Engineer: The target is a TIGR03643 family protein from Pseudomonadota, possibly a single domain of it: MAKPVPRLSADEIERIIATAWDDQPPFDRVLRLHGLNPGQVVQLLKRELTPNAYKVWTARTRGKPGR

The starting nanobody, numbered sequentially along its chain: EVQLVESGGGLVQTGDSLRLSCAASGSISSDNIMAWFRQAPGKQRELVARVLKNGIELYADFAKVRFTISRDTAKQTVYLQMSSLRPEDTAVYYCAVKIRGRYYWGQGTQVTVSS

The predicted pose of the binder on its target:
Amino acid sequence: MAKPVPRLSADEIERIIATAWDDQPPFDRVLRLHGLNPGQVVQLLKRELTPNAYKVWTARTRGKPGR
Amino acid sequence: EVQLVESGGGLVQTGDSLRLSCAASGSISSDNIMAWFRQAPGKQRELVARVLKNGIELYADFAKVRFTISRDTAKQTVYLQMSSLRPEDTAVYYCAVKIRGRYYWGQGTQVTVSS
Repeated sequence: MAKPVPRLSADEIERIIATAWDDQPPFDRVLRLHGLNPGQVVQLLKRELTPNAYKVWTARTRGKPGR
Repeated sequence: EVQLVESGGGLVQTGDSLRLSCAASGSISSDNIMAWFRQAPGKQRELVARVLKNGIELYADFAKVRFTISRDTAKQTVYLQMSSLRPEDTAVYYCAVKIRGRYYWGQGTQVTVSS
């Protein structure tokens, strides 16, 4: 089971989501800059994003080539 | 200098919808986060929703189903569409913009929801 996402301030959530949205390769900068592993990122975005935004992010993250 | 002017508040009944608008003037860009906060009598001001530079919308838990934030960057305007309003939504709603880590506020618009 992935480690639970710690309690985060609104500012921290903003920064993490901004990083994760365009992370290339996926999950790279969120780990280096914010200390979150992929499971924690998925947990946070699923909770914080609207369902449509979450679907868009998931599709981009799974479908993106490794550029 | 930034100025924010909210509008669209008023007295409505439970179950009604309202659309709040916030016109921003001054030096802001599409990179600035814009937000709505609210403050009910006797309570602390609380975040309702934010729109980030990428157009990402973030909501407080109470707002996720009933409220929608949107932004027209060409007009420097942010909106809050509120539906299925409840008496507990009664508050002054403040528009805000985040510049260099600080929020700057408008004067607020009153929303009152009667039962």

All structures and binding outcomes here are computed, not measured.

For the first step, could L58->F in the binder's CDR2 cost it some grip on the target?

Analyst: Yes, the predicted grip loosens. Neither the starting design nor the variant settles into a reliable pose, so contacts can't explain why the aromatic ring does worse. The starting design remains the parent sequence.

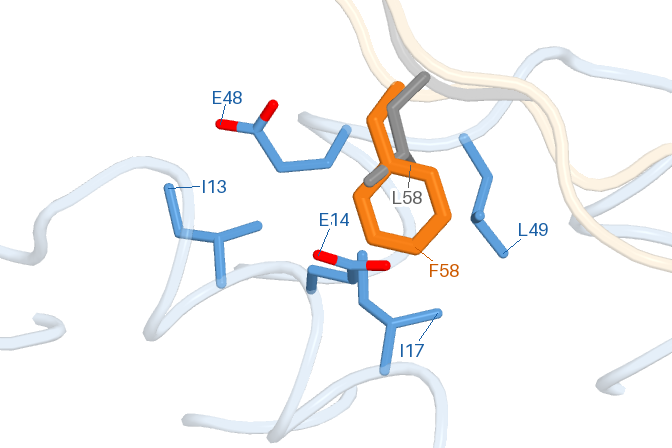
L58->F near target I13, E14, I17, E48 and L49, with the old side chain gray, the new one orange and target residues blue. Dashes in these pictures mark polar contacts in a single prediction; the text counts only contacts that most of the models share.

Engineer: Quick sanity check on L58->N: gain, loss, or wash?

Analyst: A predicted loss, so leucine stays. Asparagine is similar in size but polar. With the pose still uncertain, I can't tie the drop to any contact.

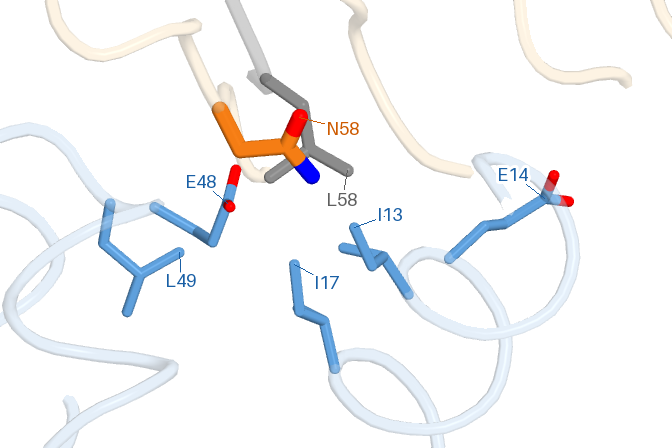
L58->N with target I13, E14, I17, E48 and L49.

Engineer: Is R50->Y, also in CDR2, a stronger or weaker binder than the parent sequence?

Analyst: Weaker, as modelled. The substitution trades a positive charge for a neutral aromatic ring, but again neither version has a trustworthy placement to interpret. Arginine stays.

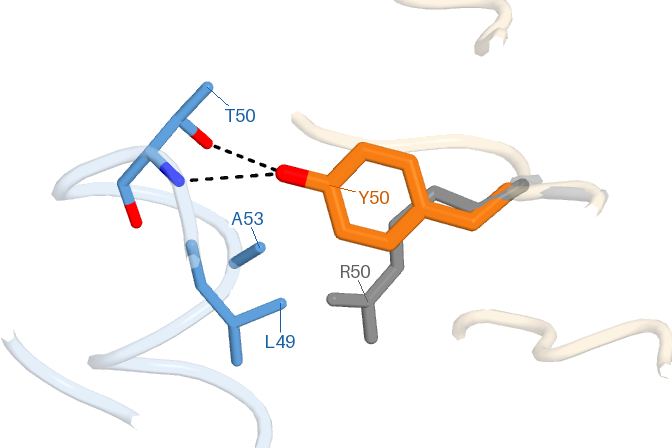
R50->Y with target L49, T50 and A53, the old binder overlaid on the new pose.

Engineer: What is the expected outcome of L52->I in the same loop?

Analyst: Probably improved binding, and this becomes the parent sequence. A credible pose now appears, with binder I52 resting against E14 and I17 on a target helix. Isoleucine is as hydrophobic as leucine but branches closer to the backbone, which may suit that surface or steady the loop.

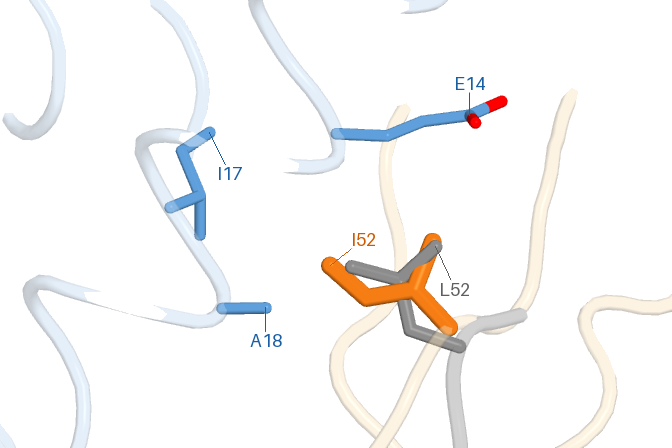
L52->I with target E14, I17 and A18.

Engineer: Could L58->W weaken the hold on the target?

Analyst: Yes, the predicted hold weakens sharply. In the parent sequence, binder L58 lies against target I17 and E48, and with tryptophan the pose becomes unreliable. Given that phenylalanine and asparagine also fared worse, I infer that this spot prefers a hydrophobic side chain of moderate size. We keep leucine.

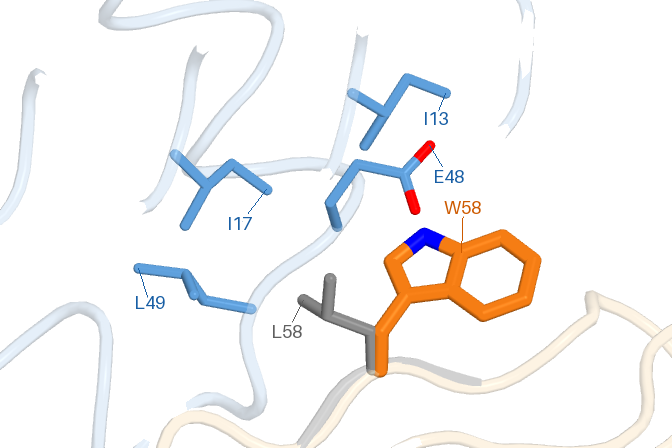
L58->W with target I13, I17, E48 and L49, the variant overlaid on the earlier pose.

Engineer: How about R50->S/K98->Y: gain, loss, or wash?

Analyst: A large predicted loss, so neither is kept. Binder R50 hydrogen-bonds to the backbone of target A10, and both touches E14 and forms a salt bridge with it. K98, in CDR3, makes salt bridges to target D11 and E14. The variant has no dependable pose. Removing both positive charges from this acidic patch is a plausible cause, though I can't divide the blame.

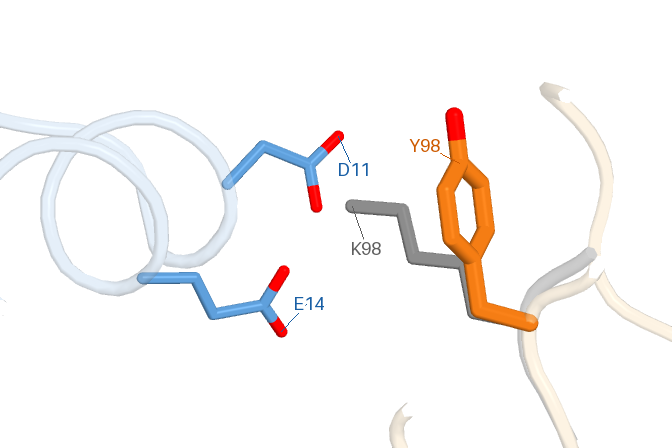
K98->Y with target D11 and E14, the variant overlaid on the earlier pose.

Engineer: Does Y59->S/R100->S bind more strongly or more weakly than the parent sequence?

Analyst: More strongly, by prediction, and both substitutions carry forward. Binder Y59, in CDR2, leans on target T50, whereas S59 makes a backbone-to-backbone hydrogen bond with target E48. Binder E57 also gains a hold on T50, through packing and hydrogen bonds that include one between backbones.

Losing the bulky ring may let CDR2 lie closer to that target loop. Position 100, in CDR3, has no consistent contact before or after, but the substitutions come together, so neither can claim the gain alone.

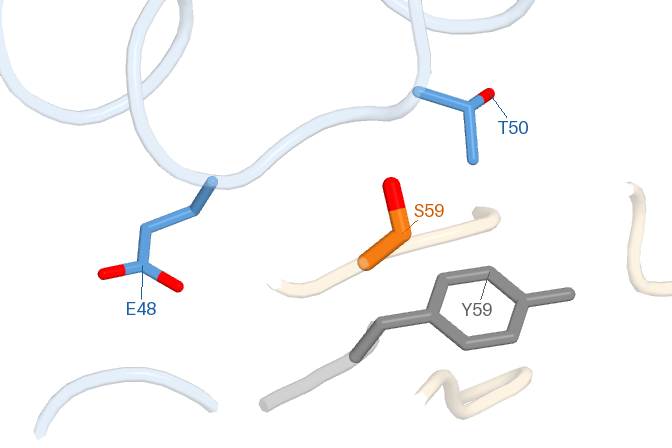
Y59->S with target E48 and T50.

Engineer: What should we expect from I56->S in CDR2?

Analyst: Probably much diminished binding. Binder I56 nestles against target I17 and W21, while serine reaches only W21. Binder E57 also loses its packing and a hydrogen bond with T50, and S59 loses its backbone bond to E48.

Binder K53 does gain a hydrogen bond to the target's A18 backbone, contact with W21 and a salt bridge to D22, but these evidently don't compensate. Isoleucine seems to anchor the loop on a hydrophobic patch, and it stays.

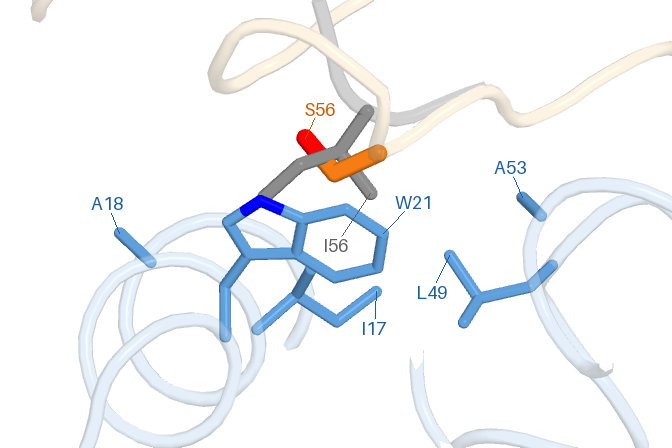
I56->S with target I17, A18, W21, L49 and A53.

Engineer: Could E57->S cost the binder some grip?

Analyst: Yes, a great deal in the prediction, so it is dropped. Binder E57 packs against target T50 and hydrogen-bonds to it, including backbone to backbone. Serine could in principle keep the backbone bond, yet the pose is no longer convincing. That suggests the glutamate side chain matters through its reach, its charge or both.

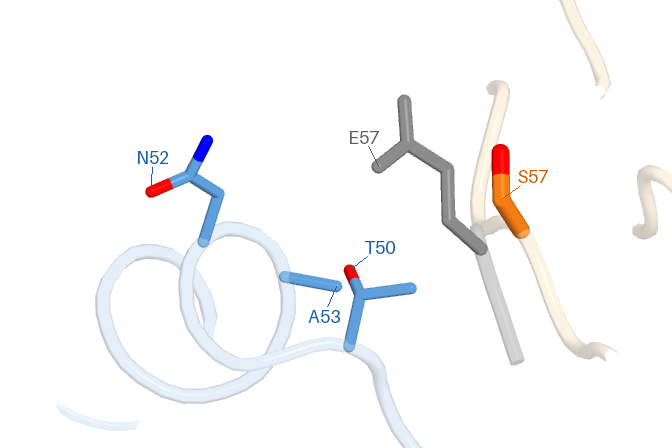
E57->S with target T50, N52 and A53.

Engineer: Quick check on K98->G: gain, loss, or wash?

Analyst: A heavy computed loss. Glycine has no side chain to replace the lysine's salt bridges with target D11 and E14, and no clear pose remains. Here position 98 changes alone, so it matters in its own right, though added loop flexibility could contribute. Lysine stays.

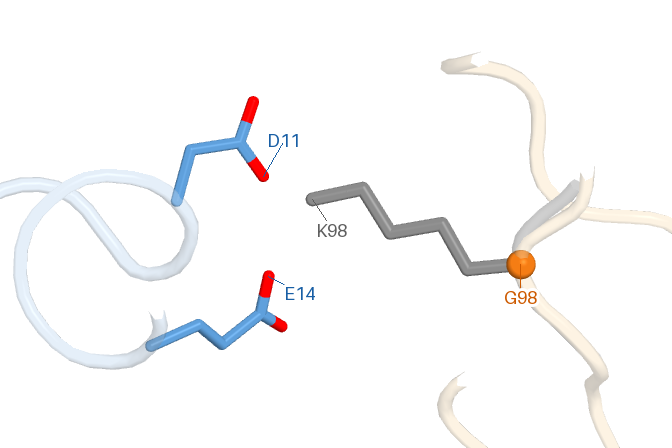
K98->G with target D11 and E14, the variant overlaid on the earlier pose.

Engineer: Is K98->N stronger or weaker than the parent sequence?

Analyst: Predicted to be far weaker, again with no reliable pose. Asparagine can hydrogen-bond, but it is short and neutral. Since it fares badly without glycine's flexibility, the likeliest reading is that target D11 and E14 want a long, positively charged partner. The parent sequence is unchanged.

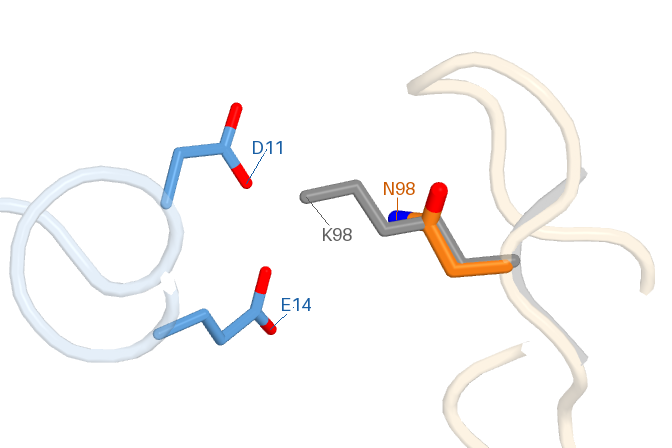
K98->N with target D11 and E14, the variant overlaid on the earlier pose.

Engineer: What is the expected outcome of N54->K/L58->R, both in CDR2?

Analyst: Probably much poorer binding, so both are discarded. In the parent sequence, binder N54 hydrogen-bonds to target D22, and L58 sits against I17, E48 and L49. Positive charges near D22 and E48 might look attractive, but the variant finds no settled position. Arginine may be ill suited to the hydrophobic I17 and L49, although this pair doesn't isolate either substitution.

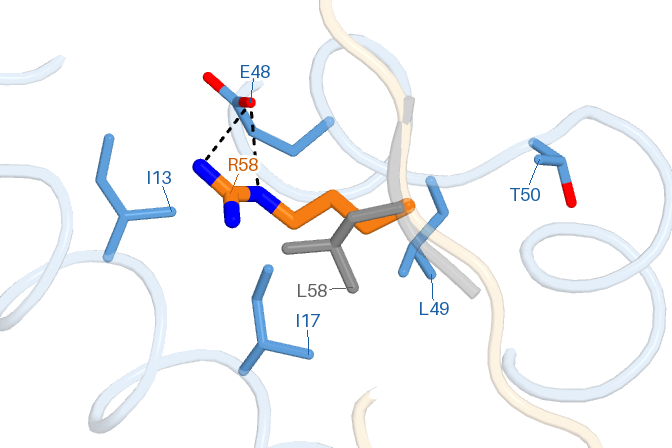
L58->R with target I13, I17, E48, L49 and T50.

Engineer: Could I52->R/S59->N loosen the grip?

Analyst: Yes, the modelled grip loosens greatly, and neither is adopted. Binder I52 contacts target E14 and I17, and S59 bonds to the backbone of E48, while the variant has no pose I would trust. Both replacements are larger, and arginine brings charge beside I17. Crowding is possible, but either substitution could be responsible.

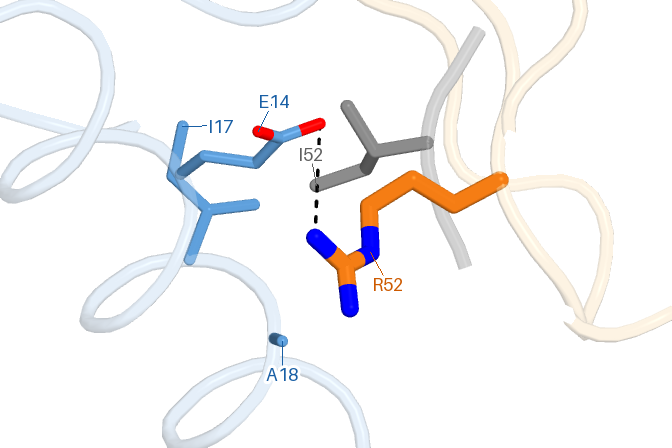
I52->R with target E14, I17 and A18.

Engineer: And S59->A: gain, loss, or wash?

Analyst: A predicted loss, so serine stays. Alanine keeps the backbone hydrogen bond with target E48, so the contacts don't account for the drop. The serine hydroxyl may help through solvation or the local shape of the binder, but that is conjecture.

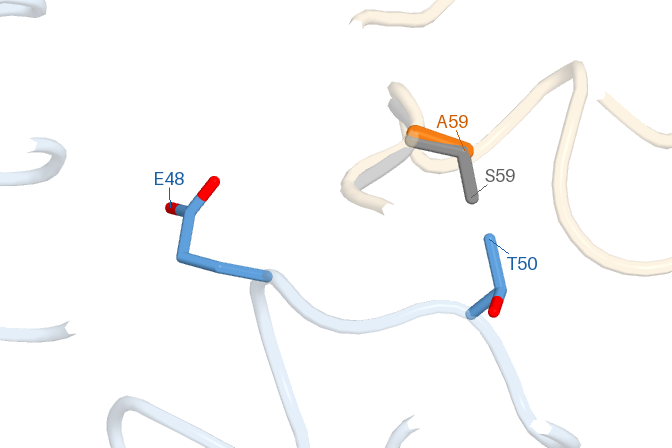
S59->A with target E48 and T50.

Engineer: Is Y103->G, in CDR3, stronger or weaker than the parent sequence?

Analyst: Weaker in the prediction. Binder Y103 hydrogen-bonds to target E14, while glycine makes no lasting contact. Losing that bond, and perhaps the ring's support for CDR3, would explain the decline. We keep tyrosine.

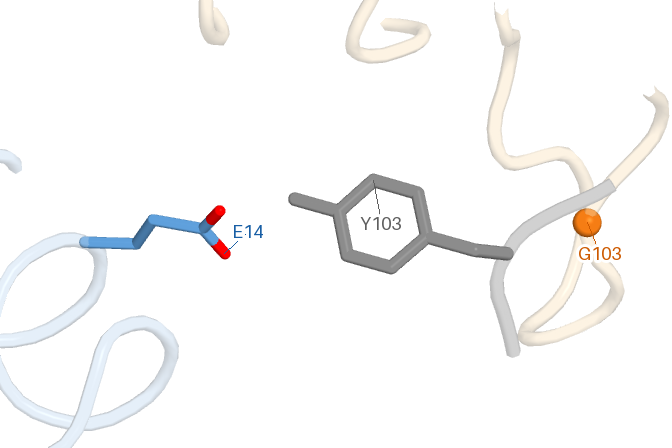
Y103->G with target E14.

Engineer: What do you expect of E57->N?

Analyst: Probably far weaker binding. The parent's packing and hydrogen bonds with target T50 give way to an uncertain pose, as they do with serine. Both replacements are polar, but shorter than glutamate and uncharged, so polarity alone appears insufficient. Glutamate stays.

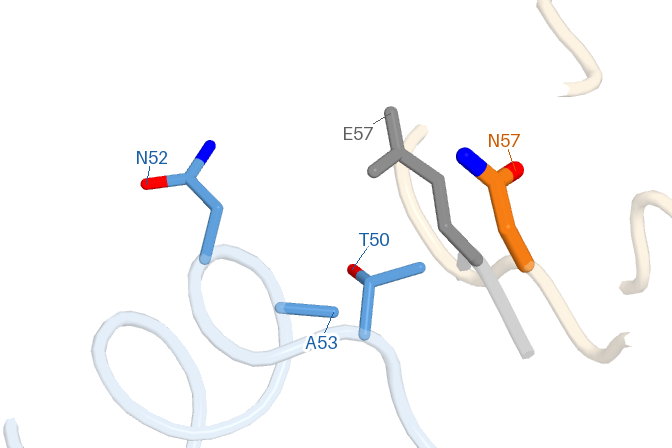
E57->N with target T50, N52 and A53.

Engineer: Could I33->T, in CDR1, cost the binder some grip?

Analyst: No, the predicted grip tightens, and this is the new parent sequence. Binder I33 only packs against target E14, while threonine keeps that contact and adds a hydrogen bond. It has the same branching near the backbone, with a hydroxyl that likely suits the carboxylate better.

The neighbors adjust too. Binder R50 now packs against target A10 instead of E14, keeping its salt bridge, and I52 loses touch with I17.

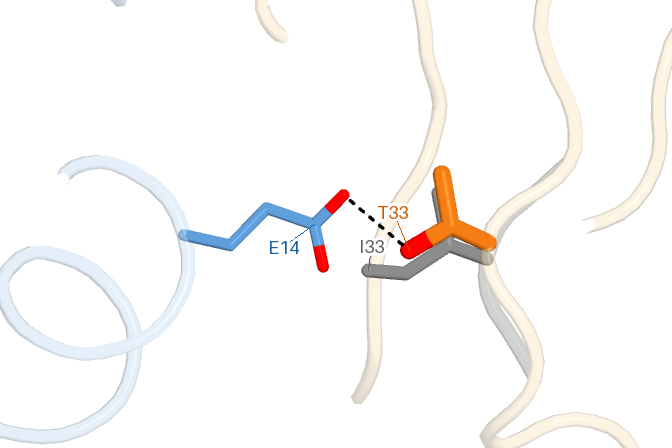
I33->T with target E14.

Engineer: Sanity check on I56->L: gain, loss, or wash?

Analyst: A steep predicted loss. Binder I56 fits against target I17 and W21, and with leucine the pose becomes doubtful. Leucine is just as hydrophobic, so taken with the serine result, this suggests the patch needs isoleucine's shape as well as its nonpolar surface. Isoleucine stays.

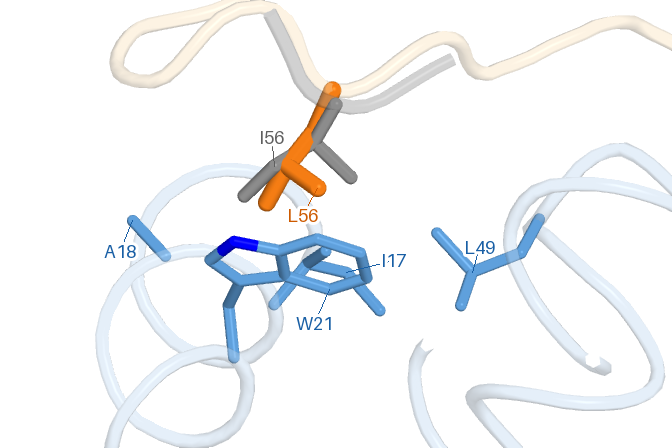
I56->L with target I17, A18, W21 and L49.

Engineer: Is the reversion I52->L stronger or weaker than the parent sequence?

Analyst: Much weaker, as computed, so it isn't kept. Either residue touches target E14, but with leucine, binder K53 loses contact with A18 and I56 with I17. I infer that isoleucine at 52 helps position the rest of CDR2, which would also fit its earlier benefit.

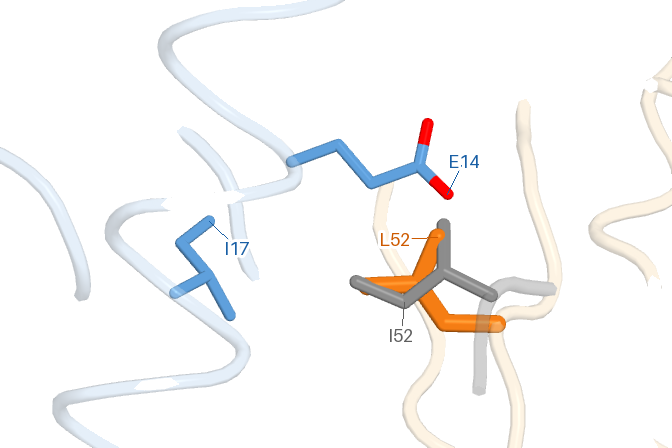
I52->L with target E14 and I17.

Engineer: Which design comes out best overall?

Analyst: The one carrying I33->T/L52->I/Y59->S/R100->S. It is predicted to bind far better than the start, with moderate confidence in its interface: EVQLVESGGGLVQTGDSLRLSCAASGSISSDNTMAWFRQAPGKQRELVARVIKNGIELSADFAKVRFTISRDTAKQTVYLQMSSLRPEDTAVYYCAVKISGRYYWGQGTQVTVSS

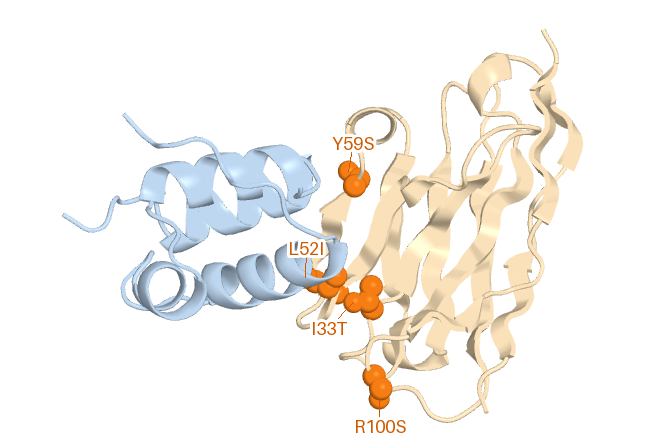
The final complex, with the target pale blue, the binder pale orange and side chains that differ from the start as orange spheres.

Engineer: What does this target want from a binder?

Analyst: The predictions favor positive charges and hydrogen-bond donors facing the target's acidic D11 and E14. Binder K98 forms salt bridges with both, R50 pairs with E14 and bonds to the A10 backbone, and T33 hydrogen-bonds to E14. Tyrosine is preferred to glycine at 103.

Next to that, they favor closely fitted aliphatic side chains in CDR2: I56 against target I17 and W21, L58 against I17, E48 and L49, and I52 against E14. Binder K53 adds contact with A18.

Around the target's L49 and T50 loop, backbone pairing features strongly, with glutamate at binder 57 holding T50 and serine at 59 bonding to E48. Framework K64 also bonds to the backbones of target R47 and L49 and touches P51, though no step tests it.

The predictions argue against neutral residues at binder 50 or 98, short neutral ones at 57, serine at 56, and aromatic or polar ones at 58. Even leucine for isoleucine at 52 or 56 is expected to cost much of the binding.